# Side-chain recognition between a nanobody and a Bacteroidota RNA-binding protein

The target is an RNA-binding protein from Bacteroidota, or possibly one domain of it, and the binder is a nanobody (VHH).

Target sequence: MNNLELKNLVNTFLKENKLEKGLLNIEVKKAWFELMNNGVANYTTDVSLRKKTLYIKLSSPALKEELSYGKEKLIKLINERLKENVVEKIILN

Starting nanobody: QLQLVESGGGLVQAGGSMRLSCAASRNIFLFEMGWHRQAPGKQRELVAKIIFGKTDYADSVKGRFTISRDNTKNTVYLQMNSLKVEDTAVYYCAARSFSTDDLYWGQGTQVTVSS

Computed backbone of the complex, before any changes:
């Protein structure tokens, strides 16, 4: 394997890892909105996953407070739907 | 803090259908809602539960009963089809708070299935 072939292999690996992270972010967003009822979904303004931390923006301070007491249950429900331990922590903003 | 009132029970012939309703005193979208039943001389058993979009059923009622909720009306329903005499019981609405695990019960509604 010459230096150009190695560089191409490394670049392909990096792109595949970036694509995998992008696809997972899409799946996590989909899982959130499909799991949540309208009472939560209508107030959700952003959903993103960075590493294993799920960031949820909510436009309702009351909803944010109530959900903050059940973060571990949310993690369990989301991971069960994804069939994989994708989320370890939730931040509600 | 949360009050639950069941309605819709009564007498029905085997093979028939009935819908139970549970009205909550506040919004229920952050509660696990459920239906339990207690036949004479038996312990209360879970029939169905719903949390967000996830439903679970006892094996004895799968395919015959459907739990649903209408968050705009703060109401949970149990649609019971193909009723059997064995379904005769007092049916209770239950709510478990998502955040505190506090458990709330309704007063119950009698369902009697005659042959």
């Amino acid at each position: 394997m010459n230096n150009l072939e190695l560089k191409n292999l490394v670049n392909t690996f990096l792109k595949e890892n970036k694509l995998e992270k992008g696809l997972l972010n899409i799946e996590v967003k989909k899982a959130w909105f499909e799991l949540m009822n309208n009472g939560v979904a209508n107030y959700t303004t952003d959903v993103s996953l960075r590493k294993k931390t799920l960031y949820i923006k909510l436009s309702s301070p009351a909803l944010k407070e109530e959900l903050s007491y059940g973060k571990e249950k949310l993690i369990k429900l989301i991971n069960e739907r994804l069939k994989e331990n994708v989320v370890e922590k939730i931040i509600l903003n | 803090q949360l009050q639950l009132v069941e309605s819709g029970g009564g007498l029905v012939q085997a093979g028939g259908s009935m819908r139970l309703s549970c009205a909550a005193s506040r919004n229920i979208f952050l509660f696990e809602m459920g239906w339990h039943r207690q036949a004479p001389g038996k312990q209360r058993e879970l029939v169905a539960k719903i949390i967000f979009g996830k439903t679970d059923y006892a094996d004895s009622v799968k395919g015959r009963f459907t739990i649903s909720r209408d968050n705009t009306k703060n109401t949970v329903y149990l649609q019971m089809n193909s009723l059997k005499v064995e379904d005769t019981a007092v049916y209770y609405c239950a709510a478990r708070s998502f955040s505190t695990d506090d458990l709330y019960w309704g007063q119950g509604t009698q369902v009697t299935v005659s042959s």

The site is mostly helical and draws on two stretches of the target, E34 to V40 and L63 to E80. It combines nonpolar residues (L35, M36, V40, L63, L67, L74, L77) with the aromatic Y69 and the charged E66, K73 and E80. All three of the nanobody's complementarity-determining regions (CDRs) reach it.

Numbering is sequential along each chain and follows no antibody scheme. Each round alters the baseline, meaning the best nanobody so far. All structures and outcomes come from computational prediction, and none has been confirmed by experiment.

Round 1. F to W at position 52, in CDR2, comes out behind in the prediction. The starting phenyl ring lies among the target's L35, M36, L74 and L77, whereas the tryptophan variant cannot be placed reliably. The larger indole may fit this nonpolar patch less well, and F52 stays.

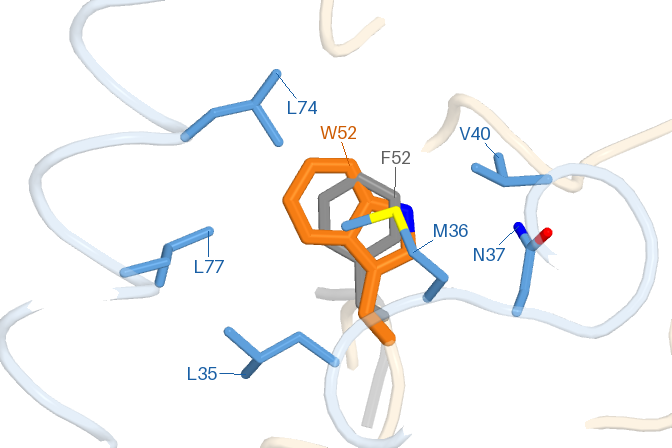
F to W at position 52 is shown with the old side chain in gray, the new one in orange and target residues, including L35, M36, L74 and L77, in blue. Only one of the repeated predictions is pictured each time, with dashes for its possible hydrogen bonds; the description keeps to bonds found in a majority of the models.

Round 2. F to Y at position 98, in CDR3, is predicted to be deleterious. F98 rests against the target's L67, G70, K73 and L74, and its backbone forms a hydrogen bond with K73. The variant's binding geometry is uncertain, but the added hydroxyl plausibly gives up water without finding a partner.

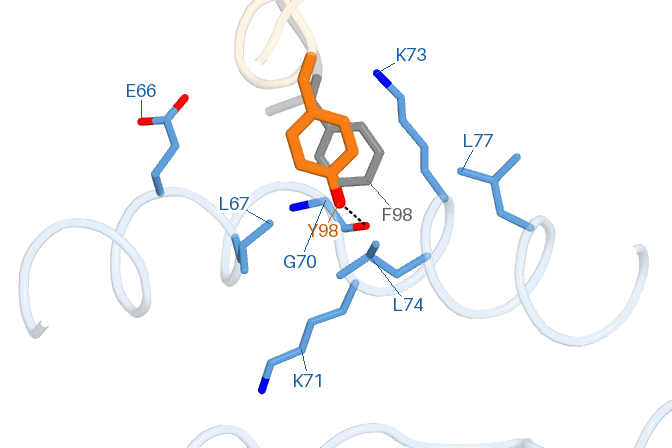
F to Y at position 98 is shown with target residues L67, G70, K73 and L74.

Round 3. With K to R at position 54, in CDR2, computed binding goes down. The lysine forms a salt bridge with the target's E80. Arginine keeps the charge but yields no dependable model of the complex, which suggests that the shape or reach of the charged group also matters.

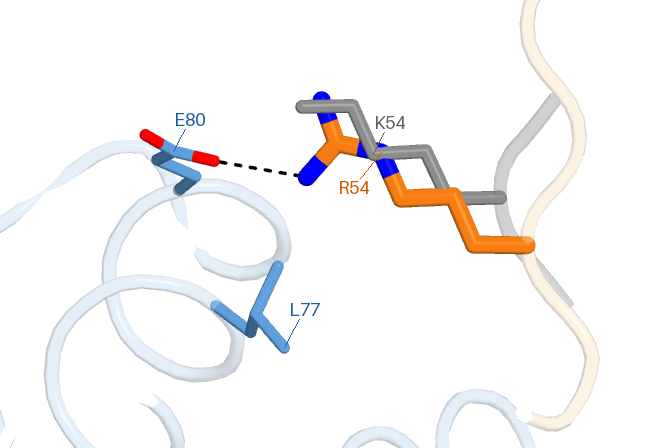
K to R at position 54 appears beside the target's L77 and E80.

Round 4. G to S at position 53, in CDR2, gives a far better predicted binder. Glycine offers a main-chain hydrogen bond to the target's L35. Serine keeps it, packs against L35 and adds hydrogen bonds to the backbone of E34 and L35. Elsewhere, the binder's F52 gains contact with target V40, and its S99 a hydrogen bond to target E66. The small hydroxyl probably helps seat the loop, and this variant becomes the baseline.

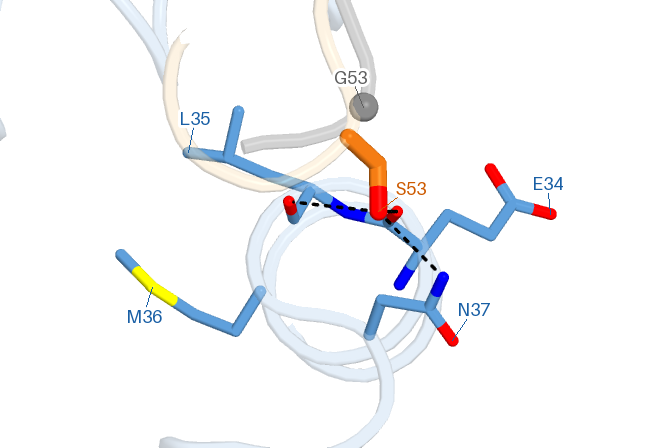
G to S at position 53 is shown with target residues E34, L35, M36 and N37.

Round 5. F to R at position 98 is computed to be strongly unfavorable. The ring that covers the target's L67, G70, K73 and L74 is removed, and no trustworthy arrangement emerges. A flexible cation is presumably ill suited to a nonpolar surface bordered by a lysine.

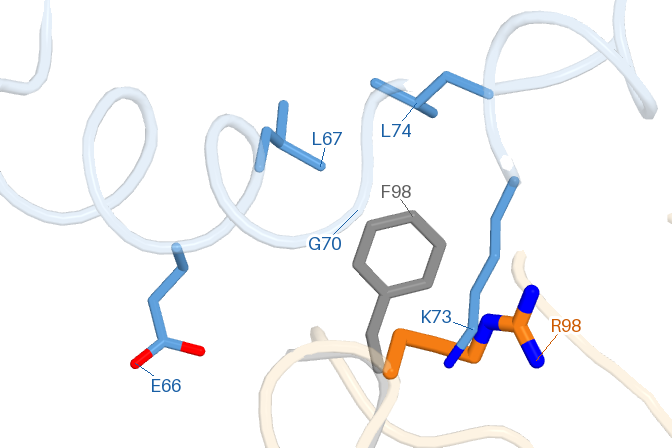
F to R at position 98 is overlaid on the earlier design's pose, near target residues L67, G70, K73 and L74.

Round 6. Two CDR1 substitutions, F to L at position 29 and L to N at position 30, together lower computed binding. On the target, residue 29 shifts from G39 and V40 to V40 and L67, while residue 30 trades packing against L63 and E66 for a hydrogen bond to the E66 backbone. The binder's F52, K54 and F98 also lose their contacts with V40, E80 and L67, respectively. The whole nanobody seems to shift, and neither substitution can be blamed alone.

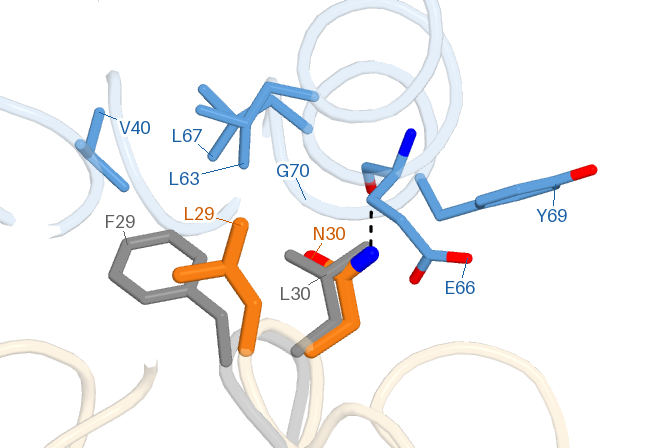
F to L at position 29 and L to N at position 30 appear near target V40, L63, E66 and L67, with the old binder laid onto the new pose.

Round 7. F to S at position 29, combined with S to R at position 99 in CDR3, comes out ahead in the prediction. Residue 29 gives up the target's G39 and V40 and finds no stable partner. Residue 99 exchanges its hydrogen bond to target E66 for a salt bridge, and now hydrogen bonds to Y69 as well as packing against it. The contacts point toward the arginine, although this round cannot separate the two effects. Both substitutions enter the baseline.

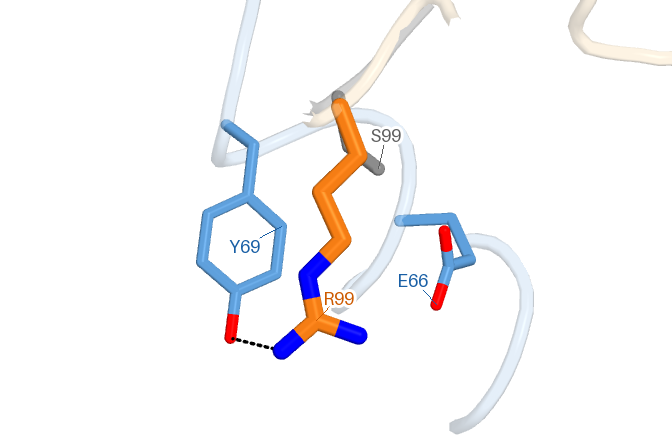
S to R at position 99 is shown with the target's E66 and Y69.

Round 8. Computed binding falls sharply with R to F at position 99. A phenyl ring could in principle lie against the target's Y69, but it can replace neither the hydrogen bond to that residue nor the salt bridge with E66. The variant has no well-defined placement, so this explanation is an inference.

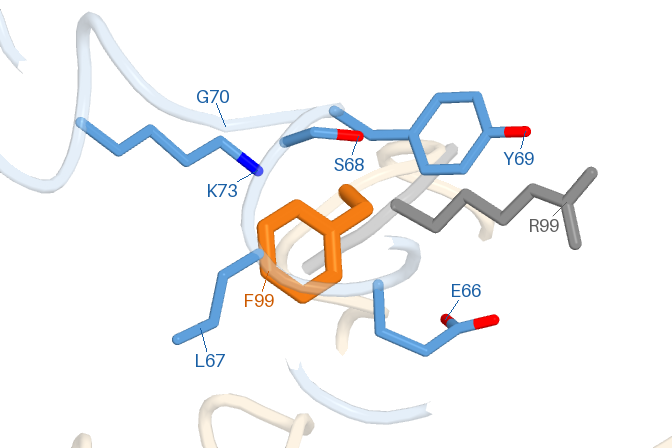
R to F at position 99 is overlaid on the earlier design's pose, near target residues E66, Y69 and K73.

Round 9. R to Q at position 99 makes a poorer predicted binder. Glutamine still leans on the target's Y69, but the hydrogen bond to it and the salt bridge with E66 are gone. A long, neutral polar side chain apparently does only part of arginine's work.

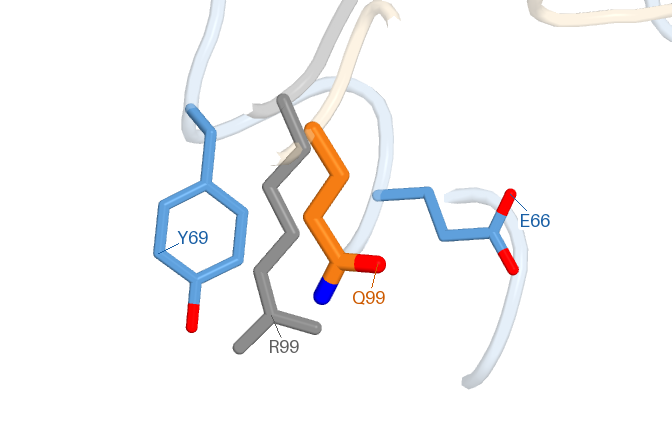
R to Q at position 99 appears beside target residues E66 and Y69.

Round 10. F to N at position 98, together with R to L at position 99, is predicted to be highly deleterious. The pair removes both the ring lying on the target's L67 and L74 and the charge facing E66, and the model settles on no reliable complex. Either loss could contribute, and their shares are unknown.

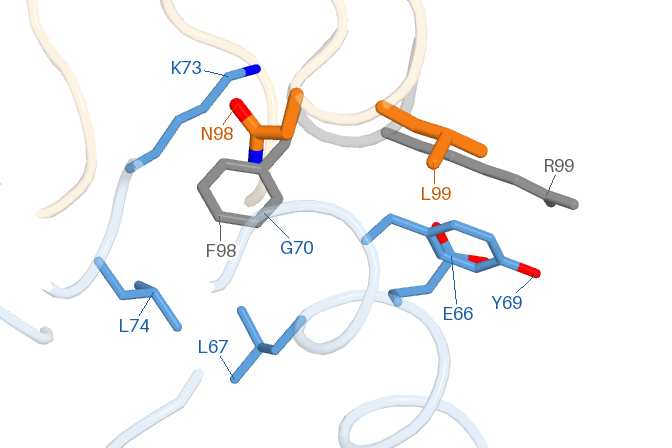
F to N at position 98 and R to L at position 99 are overlaid on the earlier design's pose, near target E66, L67, Y69 and L74.

Round 11. S to G at position 53, a return to the starting residue, is computed to be unfavorable. The main-chain hydrogen bond with the target's L35 survives, but serine's additional hydrogen bond and packing there disappear. This agrees with round 4, and glycine's flexibility may add to the cost.

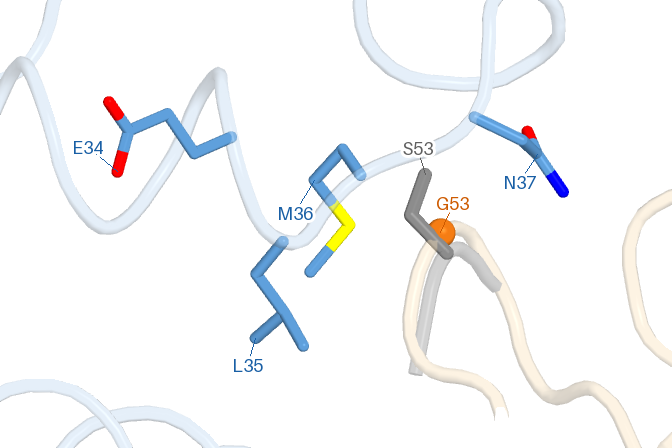
S to G at position 53 is shown with the target's E34, L35, M36 and N37.

Round 12. S to D at position 97, in CDR3, comes out behind in the prediction. Either residue only grazes the target's K73, so the new carboxylate gains no salt bridge. Meanwhile the binder's R99 loses its hydrogen bond to target Y69. The effect may be indirect, since the contacts of residue 97 do not explain it.

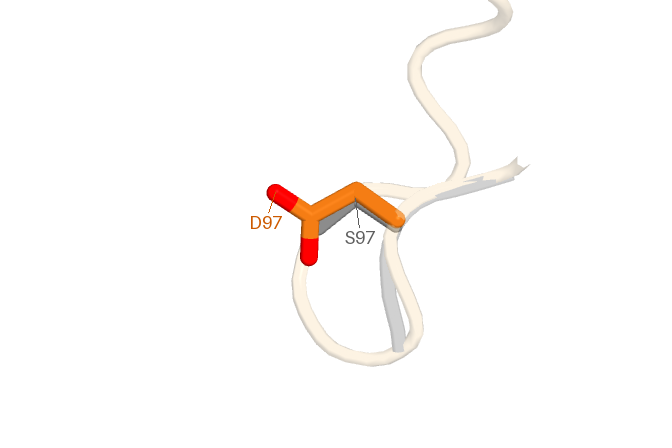
S to D at position 97 is shown with no target residue near enough to be drawn.

Round 13. F to N at position 52 gives a far poorer predicted binder. In the baseline, F52 spans both stretches of the site, touching L35, M36, V40, L74 and L77. The variant cannot be positioned with confidence, probably because a small polar amide cannot cover this hydrophobic cluster.

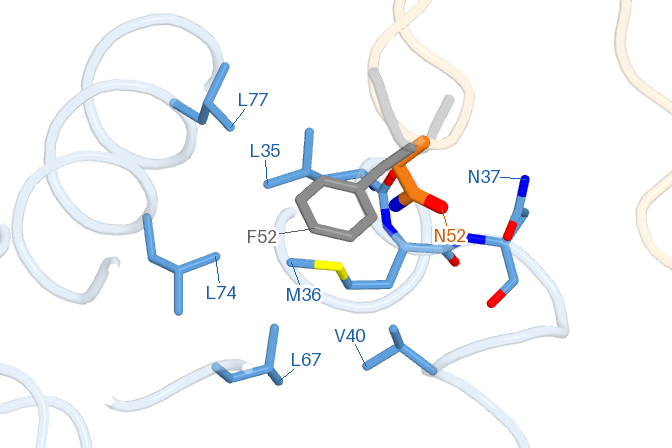
F to N at position 52 is overlaid on the earlier design's pose, among target L35, M36, V40, L74 and L77.

Round 14. With S to W at position 53, computed binding drops steeply. Serine sits close against the target's L35 and bonds to its backbone, while the tryptophan variant has no convincing docked structure. The indole lacks the hydroxyl and is likely too bulky for so close an approach of two main chains.

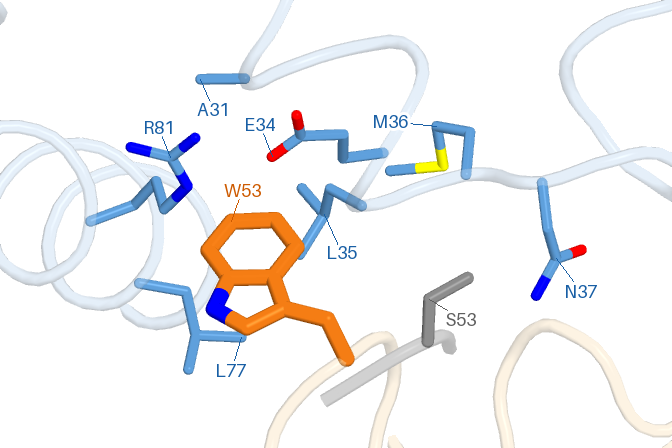
S to W at position 53 appears with target residues including E34, L35, L77 and R81.

Round 15. S to L at position 29 is predicted to be beneficial. Where serine makes no lasting contact, leucine packs against the target's G39. Glycine leaves a helix surface exposed, and a nonpolar side chain can plausibly cover it. L29 is carried into the baseline.

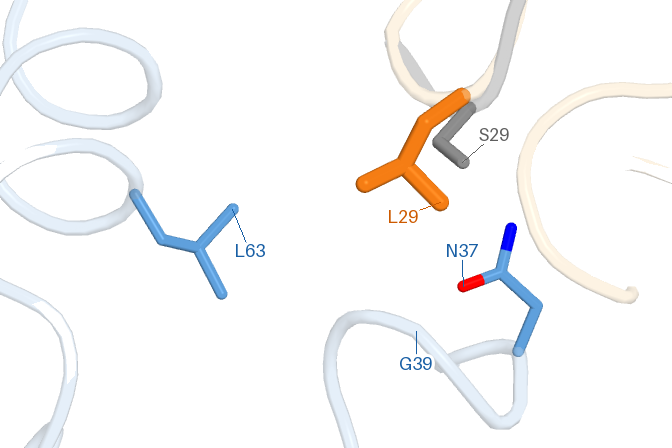
S to L at position 29 is shown with the target's N37, G39 and L63.

Round 16. R to L at position 99 comes out far behind in the prediction. In this baseline, arginine pairs with the target's E66 and lies against Y69, whereas the leucine variant's position is unresolved. As with phenylalanine, nonpolar bulk seems unable to make up for the lost charge.

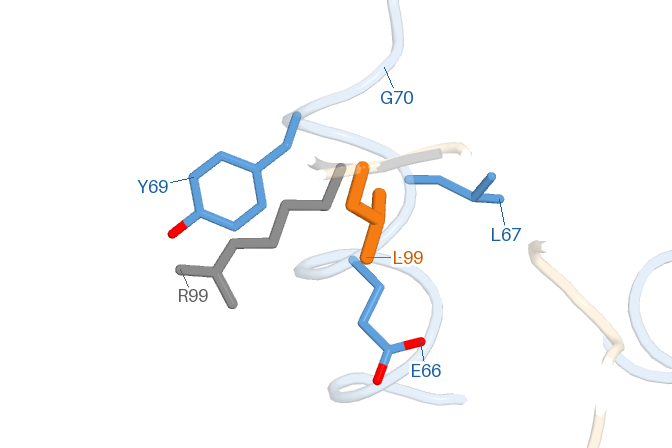
R to L at position 99 appears beside target residues E66, L67, Y69 and G70.

Round 17. F to T at position 52 is computed to be very unfavorable. The ring's contacts with the target's L35, M36, V40, L74 and L77 give way to an uncertain binding mode. Threonine is short, branched and partly polar, and probably cannot reach across the patch.

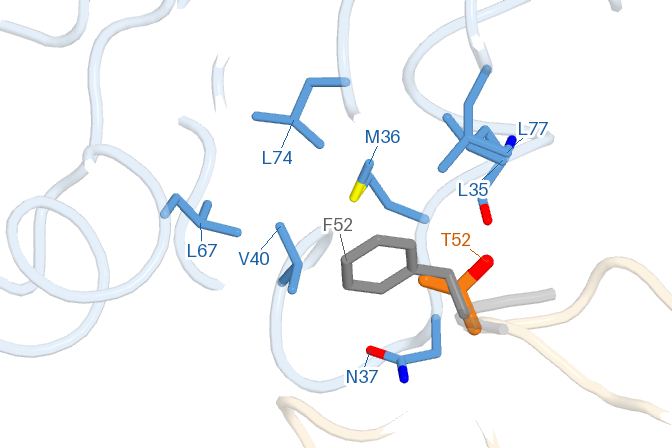
F to T at position 52 is overlaid on the earlier design's pose, among target L35, M36, V40, L74 and L77.

Round 18. S to P at position 53 is predicted to be severely deleterious. Serine packs against the target's L35 and shares a main-chain hydrogen bond with it. Proline has no amide hydrogen and restricts the backbone, so it may break that bond or distort the loop, though no reliable structure is available to show which.

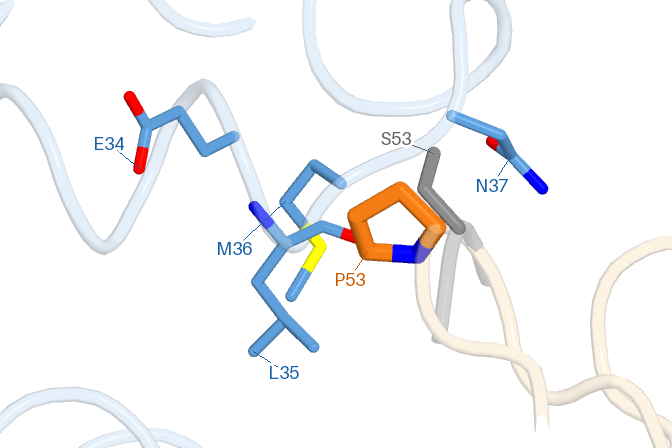
S to P at position 53 is overlaid on the earlier design's pose, near target E34, L35, M36 and N37.

The best design overall is the baseline set in round 15. It differs from the start by F to L at position 29, G to S at position 53 and S to R at position 99. It is a far better predicted binder than the starting nanobody, and its interface is modelled with moderate confidence.

Final nanobody: QLQLVESGGGLVQAGGSMRLSCAASRNILLFEMGWHRQAPGKQRELVAKIIFSKTDYADSVKGRFTISRDNTKNTVYLQMNSLKVEDTAVYYCAARSFRTDDLYWGQGTQVTVSS

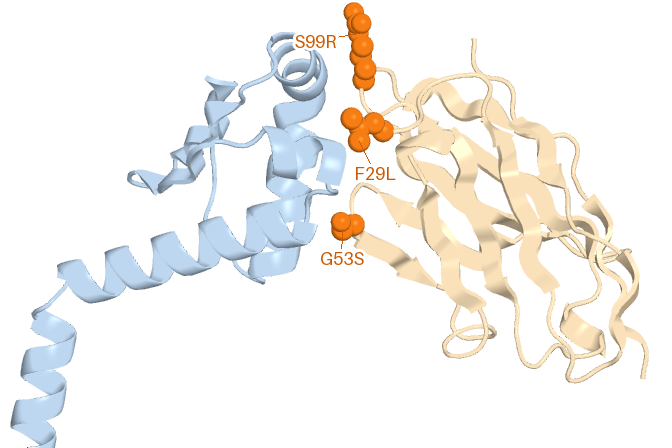
The final complex is shown with the target in pale blue, the binder in pale orange and the side chains that differ from the start as orange spheres.

Against this target, the predictions favor two phenylalanine anchors: binder F52 in the cluster of L35, M36, V40, L74 and L77, and binder F98 on the helix surface around G70. They favor serine at position 53, close to the target's L35 backbone, and leucine over serine at position 29, against G39. Around this core they favor complementary charges, with binder R99 facing E66 and lying on Y69, and binder K54 facing E80. The binder's L30 and I51 add packing and its D101 pairs with target K73, but none of these three is varied alone.

The predictions disfavor polar, charged or larger replacements for either phenylalanine, even ones as similar as tryptophan at 52 or tyrosine at 98. They also weigh against glycine, proline or tryptophan at 53, arginine at 54, aspartate at 97, and uncharged replacements for R99, especially hydrophobic ones.